# Shaping a nanobody against a DUF4160 domain-containing protein

The surface this nanobody covers joins a short loop containing histidine, valine and prolines to a helical stretch and the highly charged tail that follows it. It belongs to a DUF4160 domain-containing protein from Hyphomicrobiales.

Target sequence: MPEIVRLNQCRICIYPGDHVPPHFHVRGPGWTASIQIGSFQVLKGSGPKSALEEAIRWARMPANLHRLCDEWRRLNERD

Starting nanobody (VHH) sequence: QVQLVESGGGVVQPGRSLRLSCAASGFTFSNFAMGWYRQAPGKQRELVAYIYAGVNLGRYADSVKGRFTISRDNSKNTMYLQMNSLKPEDTAVYYCARRLYSRTREDYWGQGTQVTVSS

Backbone model:
């Protein structure tokens, strides 16, 4: 399972072979959403507003954004 | 069809600056990571700077860290390379490239722009 981090209300995942634009998945009990890296717009799915806000707040921190970008590159881009 | 067009090269003295541009068309620019590469005479092409898709966040070769800055303006479908404190060893043809994803098979390059740093 390509889990990046577990937060209080959700977990964040990046999958190999996924579609552009670069995105991460936010998952919780009975729900999932995908969020675009950079714009942080929801591309697909839905979830509790507070959980999505927690995920986006985590993802906006510079070190975490770097990690998401690096993982997307590692799993979805060729060298 | 995908096109990448570099511009902004020239002849400058050491210590001066240049700004390169790469105009992109034929694809959704913001969806792709991009790179600047260079090739000096008799040398292999090397990655100079890499910018992630959708964000102004980049990685740099050690030889250019602190002097070069990669950026992108997704509203203009354009990537930039700001080159400060230029040295003779930066002399090369500079190419922009779209990075390959595992779900695409094509690697796209521009025609290149010459940068010459000499007194």
């Amino acid at each position: 399972m390509p889990e990046i981090v577990r937060l209080n209300q959700c977990r964040i995942c990046i999958y190999p072979g996924d579609h552009v634009p670069p995105h991460f998945h936010v998952r919780g009990p009975g729900w999932t959403a995908s969020i675009q890296i950079g714009s942080f717009q929801v591309l697909k799915g839905s979830g509790p507003k507070s959980a999505l806000e927690e995920a986006i707040r985590w993802a906006r921190m510079p070190a975490n954004l770097h990690r998401l970008c690096d993982e997307w590159r590692r799993l979805n881009e060729r060298d | 069809q995908v096109q990448l067009v570099e511009s902004g090269g020239g002849v400058v003295q050491p210590g001066r600056s240049l700004r390169l541009s790469c105009a992109a068309s034929g694809f959704t620019f913001s969806n792709f990571a991009m790179g600047w590469y260079r090739q000096a005479p008799g040398k292999q092409r090397e990655l100079v700077a890499y910018i992630y898709a959708g964000v102004n966040l980049g990685r740099y070769a050690d030889s250019v860290k602190g002097r070069f800055t990669i950026s992108r303006d997704n509203s203009k479908n354009t990537m930039y390379l700001q080159m400060n404190s230029l040295k003779p060893e930066d002399t090369a043809v500079y190419y922009c490239a779209r990075r390959l994803y595992s779900r695409t098979r094509e690697d796209y390059w521009g025609q290149g722009t010459q940068v010459t740093v000499s007194s």

Every structure and binding effect described here, however reasonable it looks, is computed rather than measured. Residues are numbered sequentially along each chain, not by an antibody scheme. Each candidate is made from the running best and compared with it.

## Tyr101→Phe

The binder's Tyr101, in CDR3, rests against the target's Val20 and Glu77. What happens when it loses its hydroxyl?

The change is computed to be neutral, and the starting design stays. Phenylalanine keeps the contact with Val20 but not Glu77, and the binder's Arg59 loses a hydrogen bond to the target's His66. The hydroxyl seems to contribute little overall.

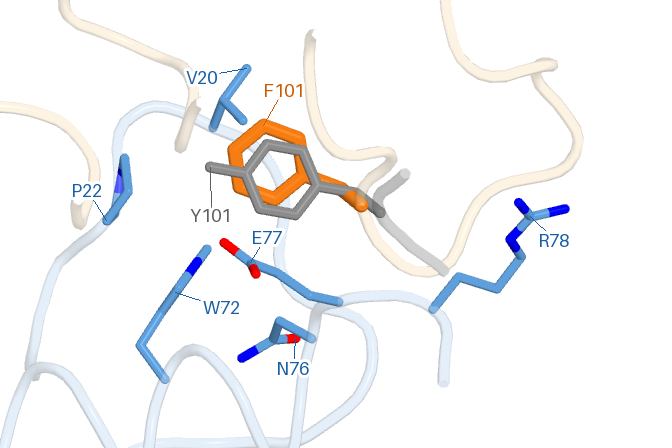
Tyr101→Phe, with the old side chain in gray, the new one in orange, and target residues including Val20 and Glu77 in blue. Only one of the repeated predictions is pictured each time, with dashes for its possible hydrogen bonds; the discussion ignores those that don't recur across predictions.

## Tyr52→Leu

In CDR2, the binder's Tyr52 lies against Cys69, Asp70 and Arg73 of the target helix and hydrogen-bonds to Asp70. How does leucine fare there?

The modelled interface deteriorates, so tyrosine stays. The candidate cannot be placed reliably on the target, leaving its contacts unknown. Leucine has neither a flat ring nor a hydroxyl, and this partly polar patch may need both.

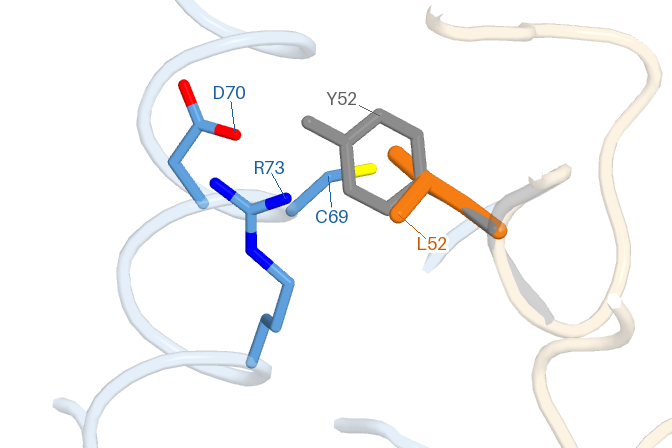
Tyr52→Leu, overlaid on the earlier design's pose, beside the target's Cys69, Asp70 and Arg73.

## Tyr50→Asp

The binder's Tyr50, also in CDR2, leans on the target's Arg73 and hydrogen-bonds to Glu77. What does a short acidic side chain do here?

It is computed to be unfavorable and is dropped. No dependable binding arrangement emerges, but at this stage the design may rely on tyrosine's reach to both target residues.

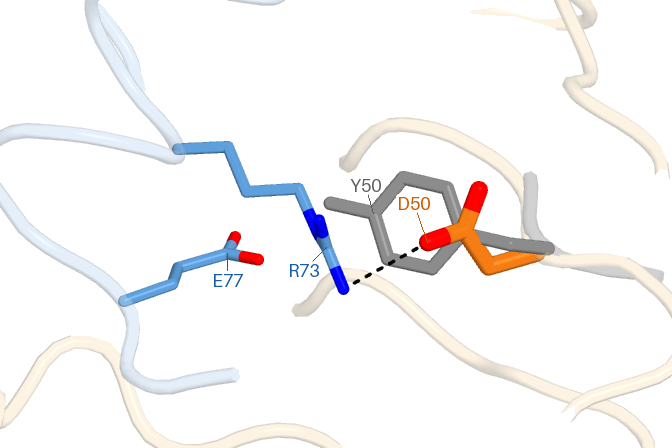
Tyr50→Asp near the target's Arg73 and Glu77.

## Gly54→Ile

The binder's Gly54, in CDR2, only grazes the target's Gly38. What follows from giving it a branched hydrophobic side chain?

The modelled interface deteriorates, and glycine is retained. With no trustworthy placement of the candidate, the cause is uncertain. Isoleucine might crowd the target or strain a turn that needs glycine's flexibility.

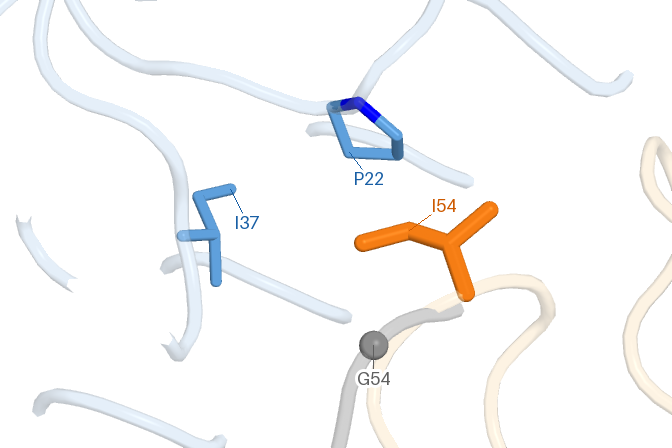
Gly54→Ile with the target's Pro22 and Ile37.

## Tyr101→Gln

What if the binder's Tyr101, still against the target's Val20 and Glu77, trades its ring for a flexible amide?

The modelled interface improves, making this the running best. Gln101 still touches Val20, and its backbone now hydrogen-bonds to the target's Arg78. The binder's Arg99 gains a salt bridge to the target's Asp79, and its Ser102 settles against Asp79's tail-side neighbour Asn76, although its Tyr52 loses packing against the target's Asp70. A slimmer side chain probably lets CDR3 fit the tail more closely.

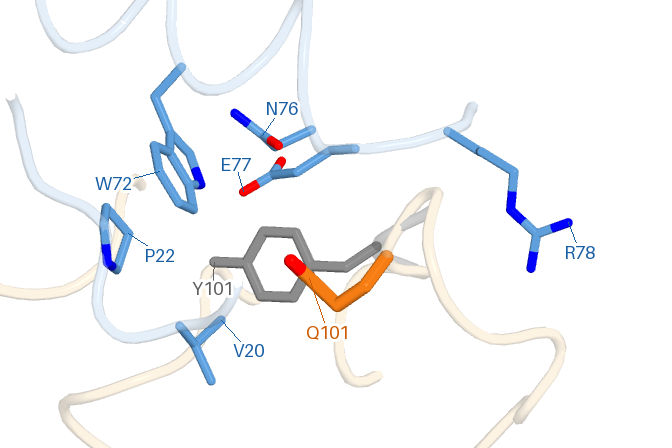
Tyr101→Gln among target residues including Val20, Asn76, Glu77 and Arg78.

## Arg105→Glu

The binder's Arg105, in CDR3, sits near another positive charge, the target's Arg78. How does reversing the binder's charge play out?

The reversal is computed to be unfavorable and is not kept. Glu105 finds no lasting partner on the target. The binder also loses the salt bridge from Arg99 to the target's Glu77, along with hydrogen bonds from Gln101 and Ser102 to the target's Arg78 and Asn76. The new charge may unsettle the loop without supplying the attraction it seems to offer.

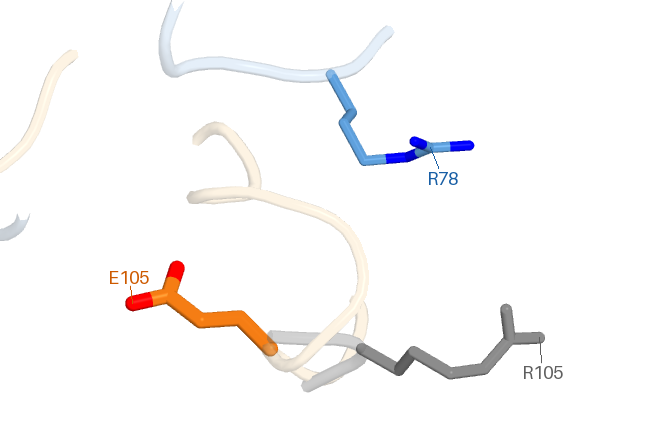
Arg105→Glu beside the target's Arg78.

## Tyr52→Trp

In the running best, the binder's Tyr52 touches the target's Cys69 and hydrogen-bonds to Asp70. What does a larger aromatic ring bring?

With tryptophan the modelled interface deteriorates, so tyrosine remains. The new ring spreads over Cys69, Asp70 and Arg73 of the target, but the hydrogen bond is gone. Broader coverage apparently cannot replace tyrosine's particular fit.

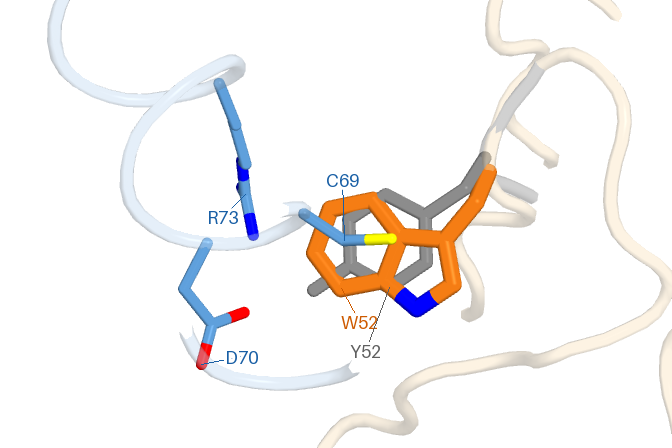
Tyr52→Trp against the target's Cys69, Asp70 and Arg73.

## Phe32→Val

The binder's Phe32, in CDR1, meets the target's Val20. How does a smaller hydrophobic residue compare?

Valine is computed to be unfavorable and is set aside. It makes no consistent target contact, and CDR3 loses links to the target's His19, Glu77 and Arg78. The ring may help support the neighbouring binder loop as well as touching the target.

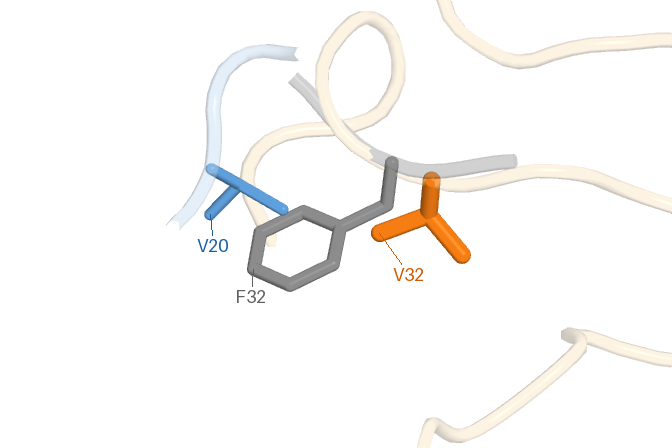
Phe32→Val beside the target's Val20.

## Leu100→Pro

In CDR3, the binder's Leu100 lies against the target's Arg78, and their backbones share a hydrogen bond. What is the effect of proline?

The modelled interface improves greatly, and this candidate becomes the running best. Pro100 preserves both interactions. The target's Arg78 also gains a hydrogen bond with the backbone of the binder's Glu106 and a salt bridge with its Asp107, and no longer sits close to the binder's Arg105. Proline restricts backbone rotation, so it plausibly holds CDR3 in a shape that cradles this arginine.

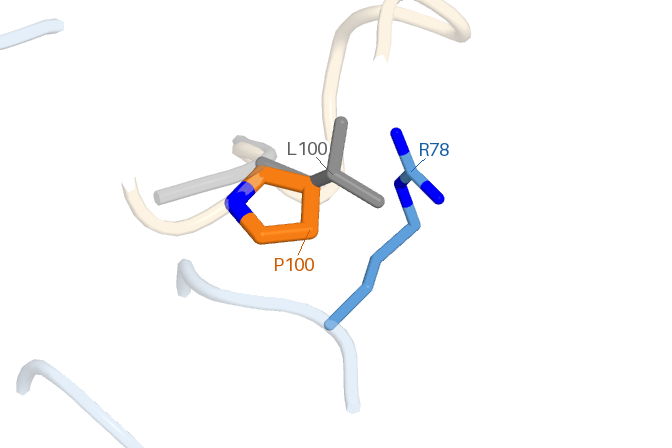
Leu100→Pro next to the target's Arg78.

## Leu57→Asn

The binder's Leu57, in CDR2, rests on the target's His66. Does a polar residue of similar size make a difference?

The modelled interface is about as good as before, and leucine stays. Asn57 hydrogen-bonds to His66 in place of the packing contact. Histidine can take part in either kind of interaction, so the trade appears even.

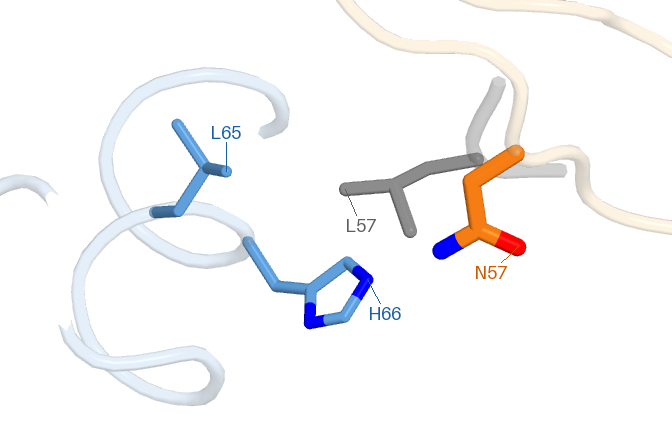
Leu57→Asn with the target's Leu65 and His66.

## Ser102→Asn

The binder's Ser102, in CDR3, touches the target's Asn76 and hydrogen-bonds to its backbone through both main chain and side chain. What comes of the longer asparagine?

The computed result is essentially unchanged, so serine is kept. Asn102 retains the main-chain bond, redirects its side chain to the backbone of the target's Leu75, and also touches Glu77 and Arg78. One hydrogen bond replaces another, and the added contacts bring no evident benefit.

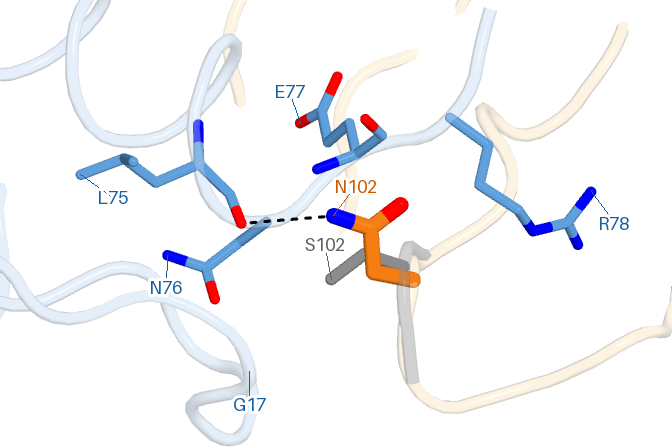
Ser102→Asn among the target's Gly17, Leu75, Asn76, Glu77 and Arg78.

## Phe32→Val with Pro100 present

The binder's Phe32 still contacts the target's Val20. How does valine fare now that CDR3 carries proline?

Again the modelled interface deteriorates, and phenylalanine stays. This time valine does reach Val20, and the binder's Arg103 adds contacts with the target's Gly17 and Asp18. The contacts do not explain the decline, though it would fit a structural role for the ring.

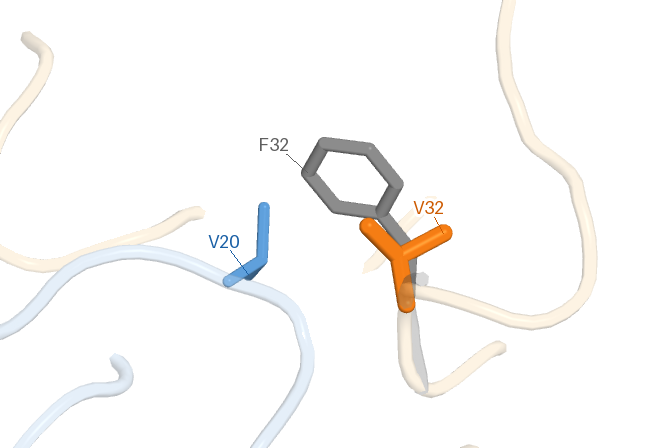
Phe32→Val in the Pro100 design, with the target's Val20.

## Leu57→Ser

What happens if the binder's Leu57, lying on the target's His66, shrinks to serine?

The change is computed to be roughly neutral and is not adopted. Like asparagine, serine forms a hydrogen bond to His66. This position seems comfortable with either hydrophobic packing or a small polar partner.

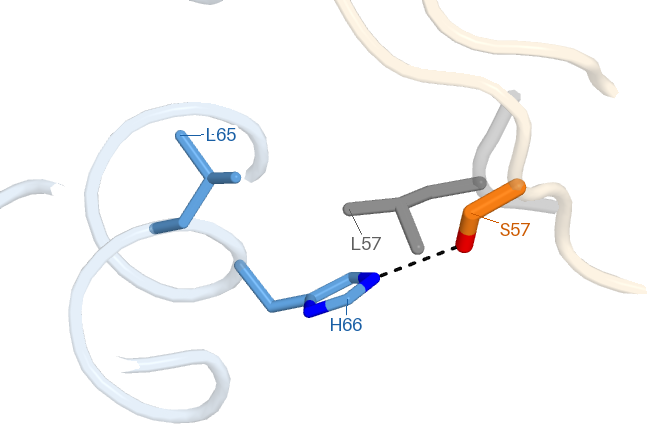
Leu57→Ser near the target's Leu65 and His66.

## Gln101→Phe

The binder's Gln101 hydrogen-bonds through its backbone to the target's Arg78. What does an aromatic ring do in the present loop?

It is computed to be strongly unfavorable, so glutamine remains. Phe101 only brushes the target's Glu77 and Arg78, and the backbone bond disappears. Also lost are the binder's links from Phe32, Arg99 and Glu106 to the target's Val20, Glu77 and Arg78, respectively. Phenylalanine matches tyrosine in the starting design, and both trail glutamine, suggesting that a bulky ring hinders the closer fit to the tail.

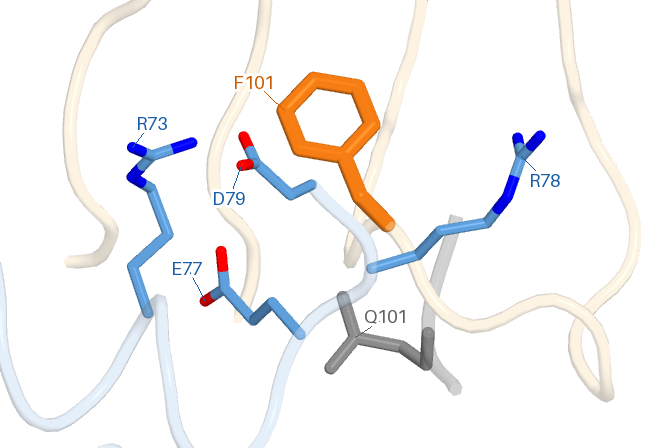
Gln101→Phe, with the old binder overlaid on the new pose, near the target's Arg73, Glu77, Arg78 and Asp79.

## Tyr52→Arg

The binder's Tyr52 now contacts the target's Cys69 and Asp70, with a hydrogen bond to the latter. How does a positive charge fare opposite that acid?

The modelled interface deteriorates, and the change is discarded. Arg52 keeps the Cys69 contact and forms a salt bridge with Asp70. That pairing probably does not repay the loss of a rigid ring and the cost of pulling water away from charged groups.

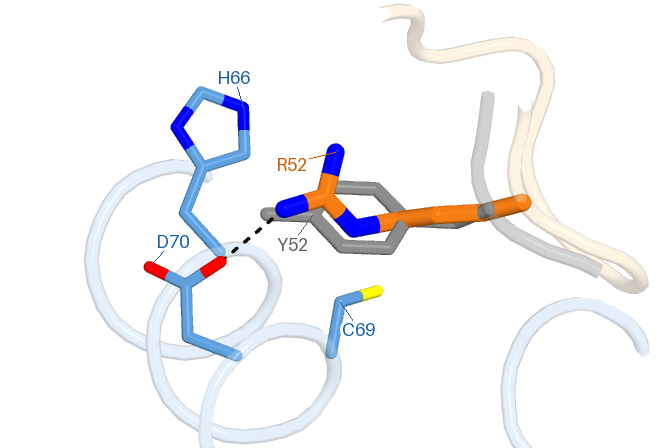
Tyr52→Arg facing the target's His66, Cys69 and Asp70.

## Tyr50→Asp with Pro100 and Gln101 present

The binder's Tyr50 lies against the target's Arg73 and Glu77 and hydrogen-bonds to Glu77. What does aspartate do in this setting?

Here the modelled interface holds about level, and tyrosine is retained. Asp50 forms a salt bridge with Arg73, while the binder's Arg59 loses its bridge to the target's Asp70. Since the same change is unfavorable in the starting design, the altered CDR3 may make the binder less dependent on Tyr50.

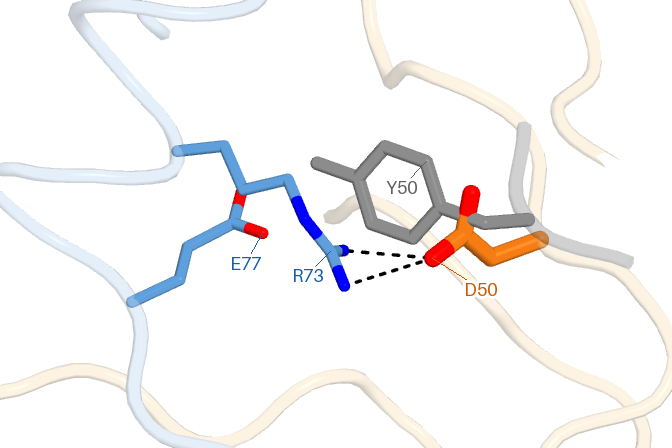
Tyr50→Asp in the design carrying Pro100 and Gln101, with the target's Arg73 and Glu77.

## Tyr52→Lys

How does lysine compare with the binder's Tyr52, which sits on the target's Cys69 and Asp70 and hydrogen-bonds to that aspartate?

The modelled interface deteriorates sharply, leaving tyrosine in place. Lys52 touches Cys69 and forms a salt bridge with Asp70, but its charge also comes near the target's Arg73. The binder's Arg99 and Glu106 lose hydrogen bonds to the target's Arg78. Repulsion may compound the loss of the ring.

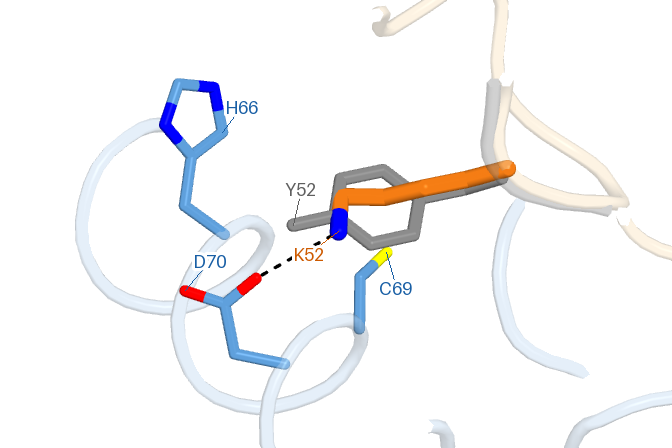
Tyr52→Lys beside the target's His66, Cys69 and Asp70.

## Asn31→Asp

In CDR1, the binder's Asn31 touches the target's Val20 and Pro21. What results from a similar shape with a negative charge?

The change is computed to be favorable and is carried forward. Asp31 keeps the same contacts. The binder's Tyr52 gains packing against the target's Arg73, while its Arg59 no longer lies near that like charge, and its Arg103 reaches the target's Gly17 and Asp18. Asp31 forms no salt bridge with the target, so the benefit may be indirect.

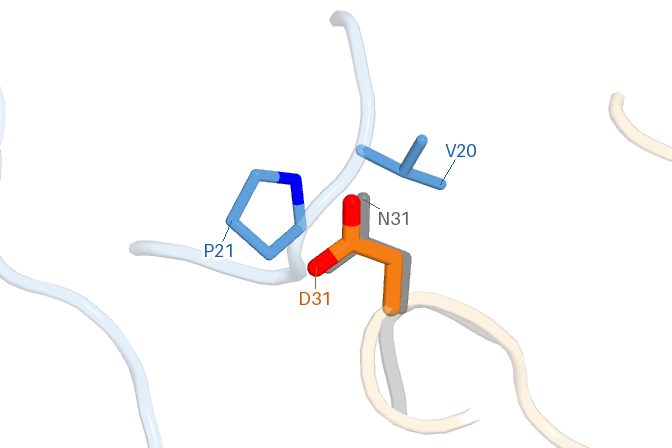
Asn31→Asp against the target's Val20 and Pro21.

## Asn31→Asp + Leu100→Pro + Tyr101→Gln

These changes together give the best design overall, whose modelled interface is greatly improved over the start and is predicted with confidence.

Final nanobody sequence: QVQLVESGGGVVQPGRSLRLSCAASGFTFSDFAMGWYRQAPGKQRELVAYIYAGVNLGRYADSVKGRFTISRDNSKNTMYLQMNSLKPEDTAVYYCARRPQSRTREDYWGQGTQVTVSS

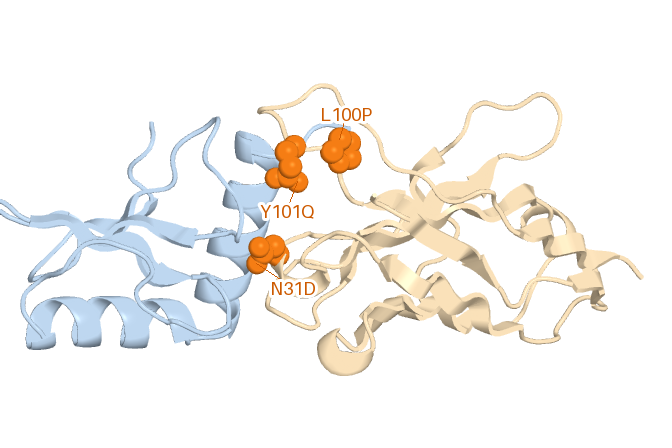
The whole final complex, with the target in pale blue, the binder in pale orange, and side chains that differ from the start as orange spheres.

## What does this target want from a binder?

The predictions favor a CDR3 shaped to hold the target from Asn76 to Asp79, especially Arg78. On the binder, that means proline at 100 and a slim, polar glutamine at 101. Backbone hydrogen bonds supply much of the contact, joined by salt bridges from the binder's Arg99 to the target's Glu77 and Asp79, and from its Asp107 to the target's Arg78.

Against the target helix, they favor tyrosine at binder position 52, combining ring packing with a hydrogen bond to the target's Asp70. Beside the target's Val20 and Pro21, they favor aspartate at binder position 31 and phenylalanine at 32. There is more freedom at binder position 57, which accepts leucine, asparagine or serine, and at 102, which accepts serine or asparagine. Position 50 tolerates aspartate only in the design with the altered CDR3.

On the binder, the predictions argue against a phenylalanine or tyrosine ring at 101, valine at 32, isoleucine at 54, glutamate at 105, and every replacement tried for Tyr52. A nearby opposite charge is not enough to justify a change here, where the fit of the whole loop appears to matter more.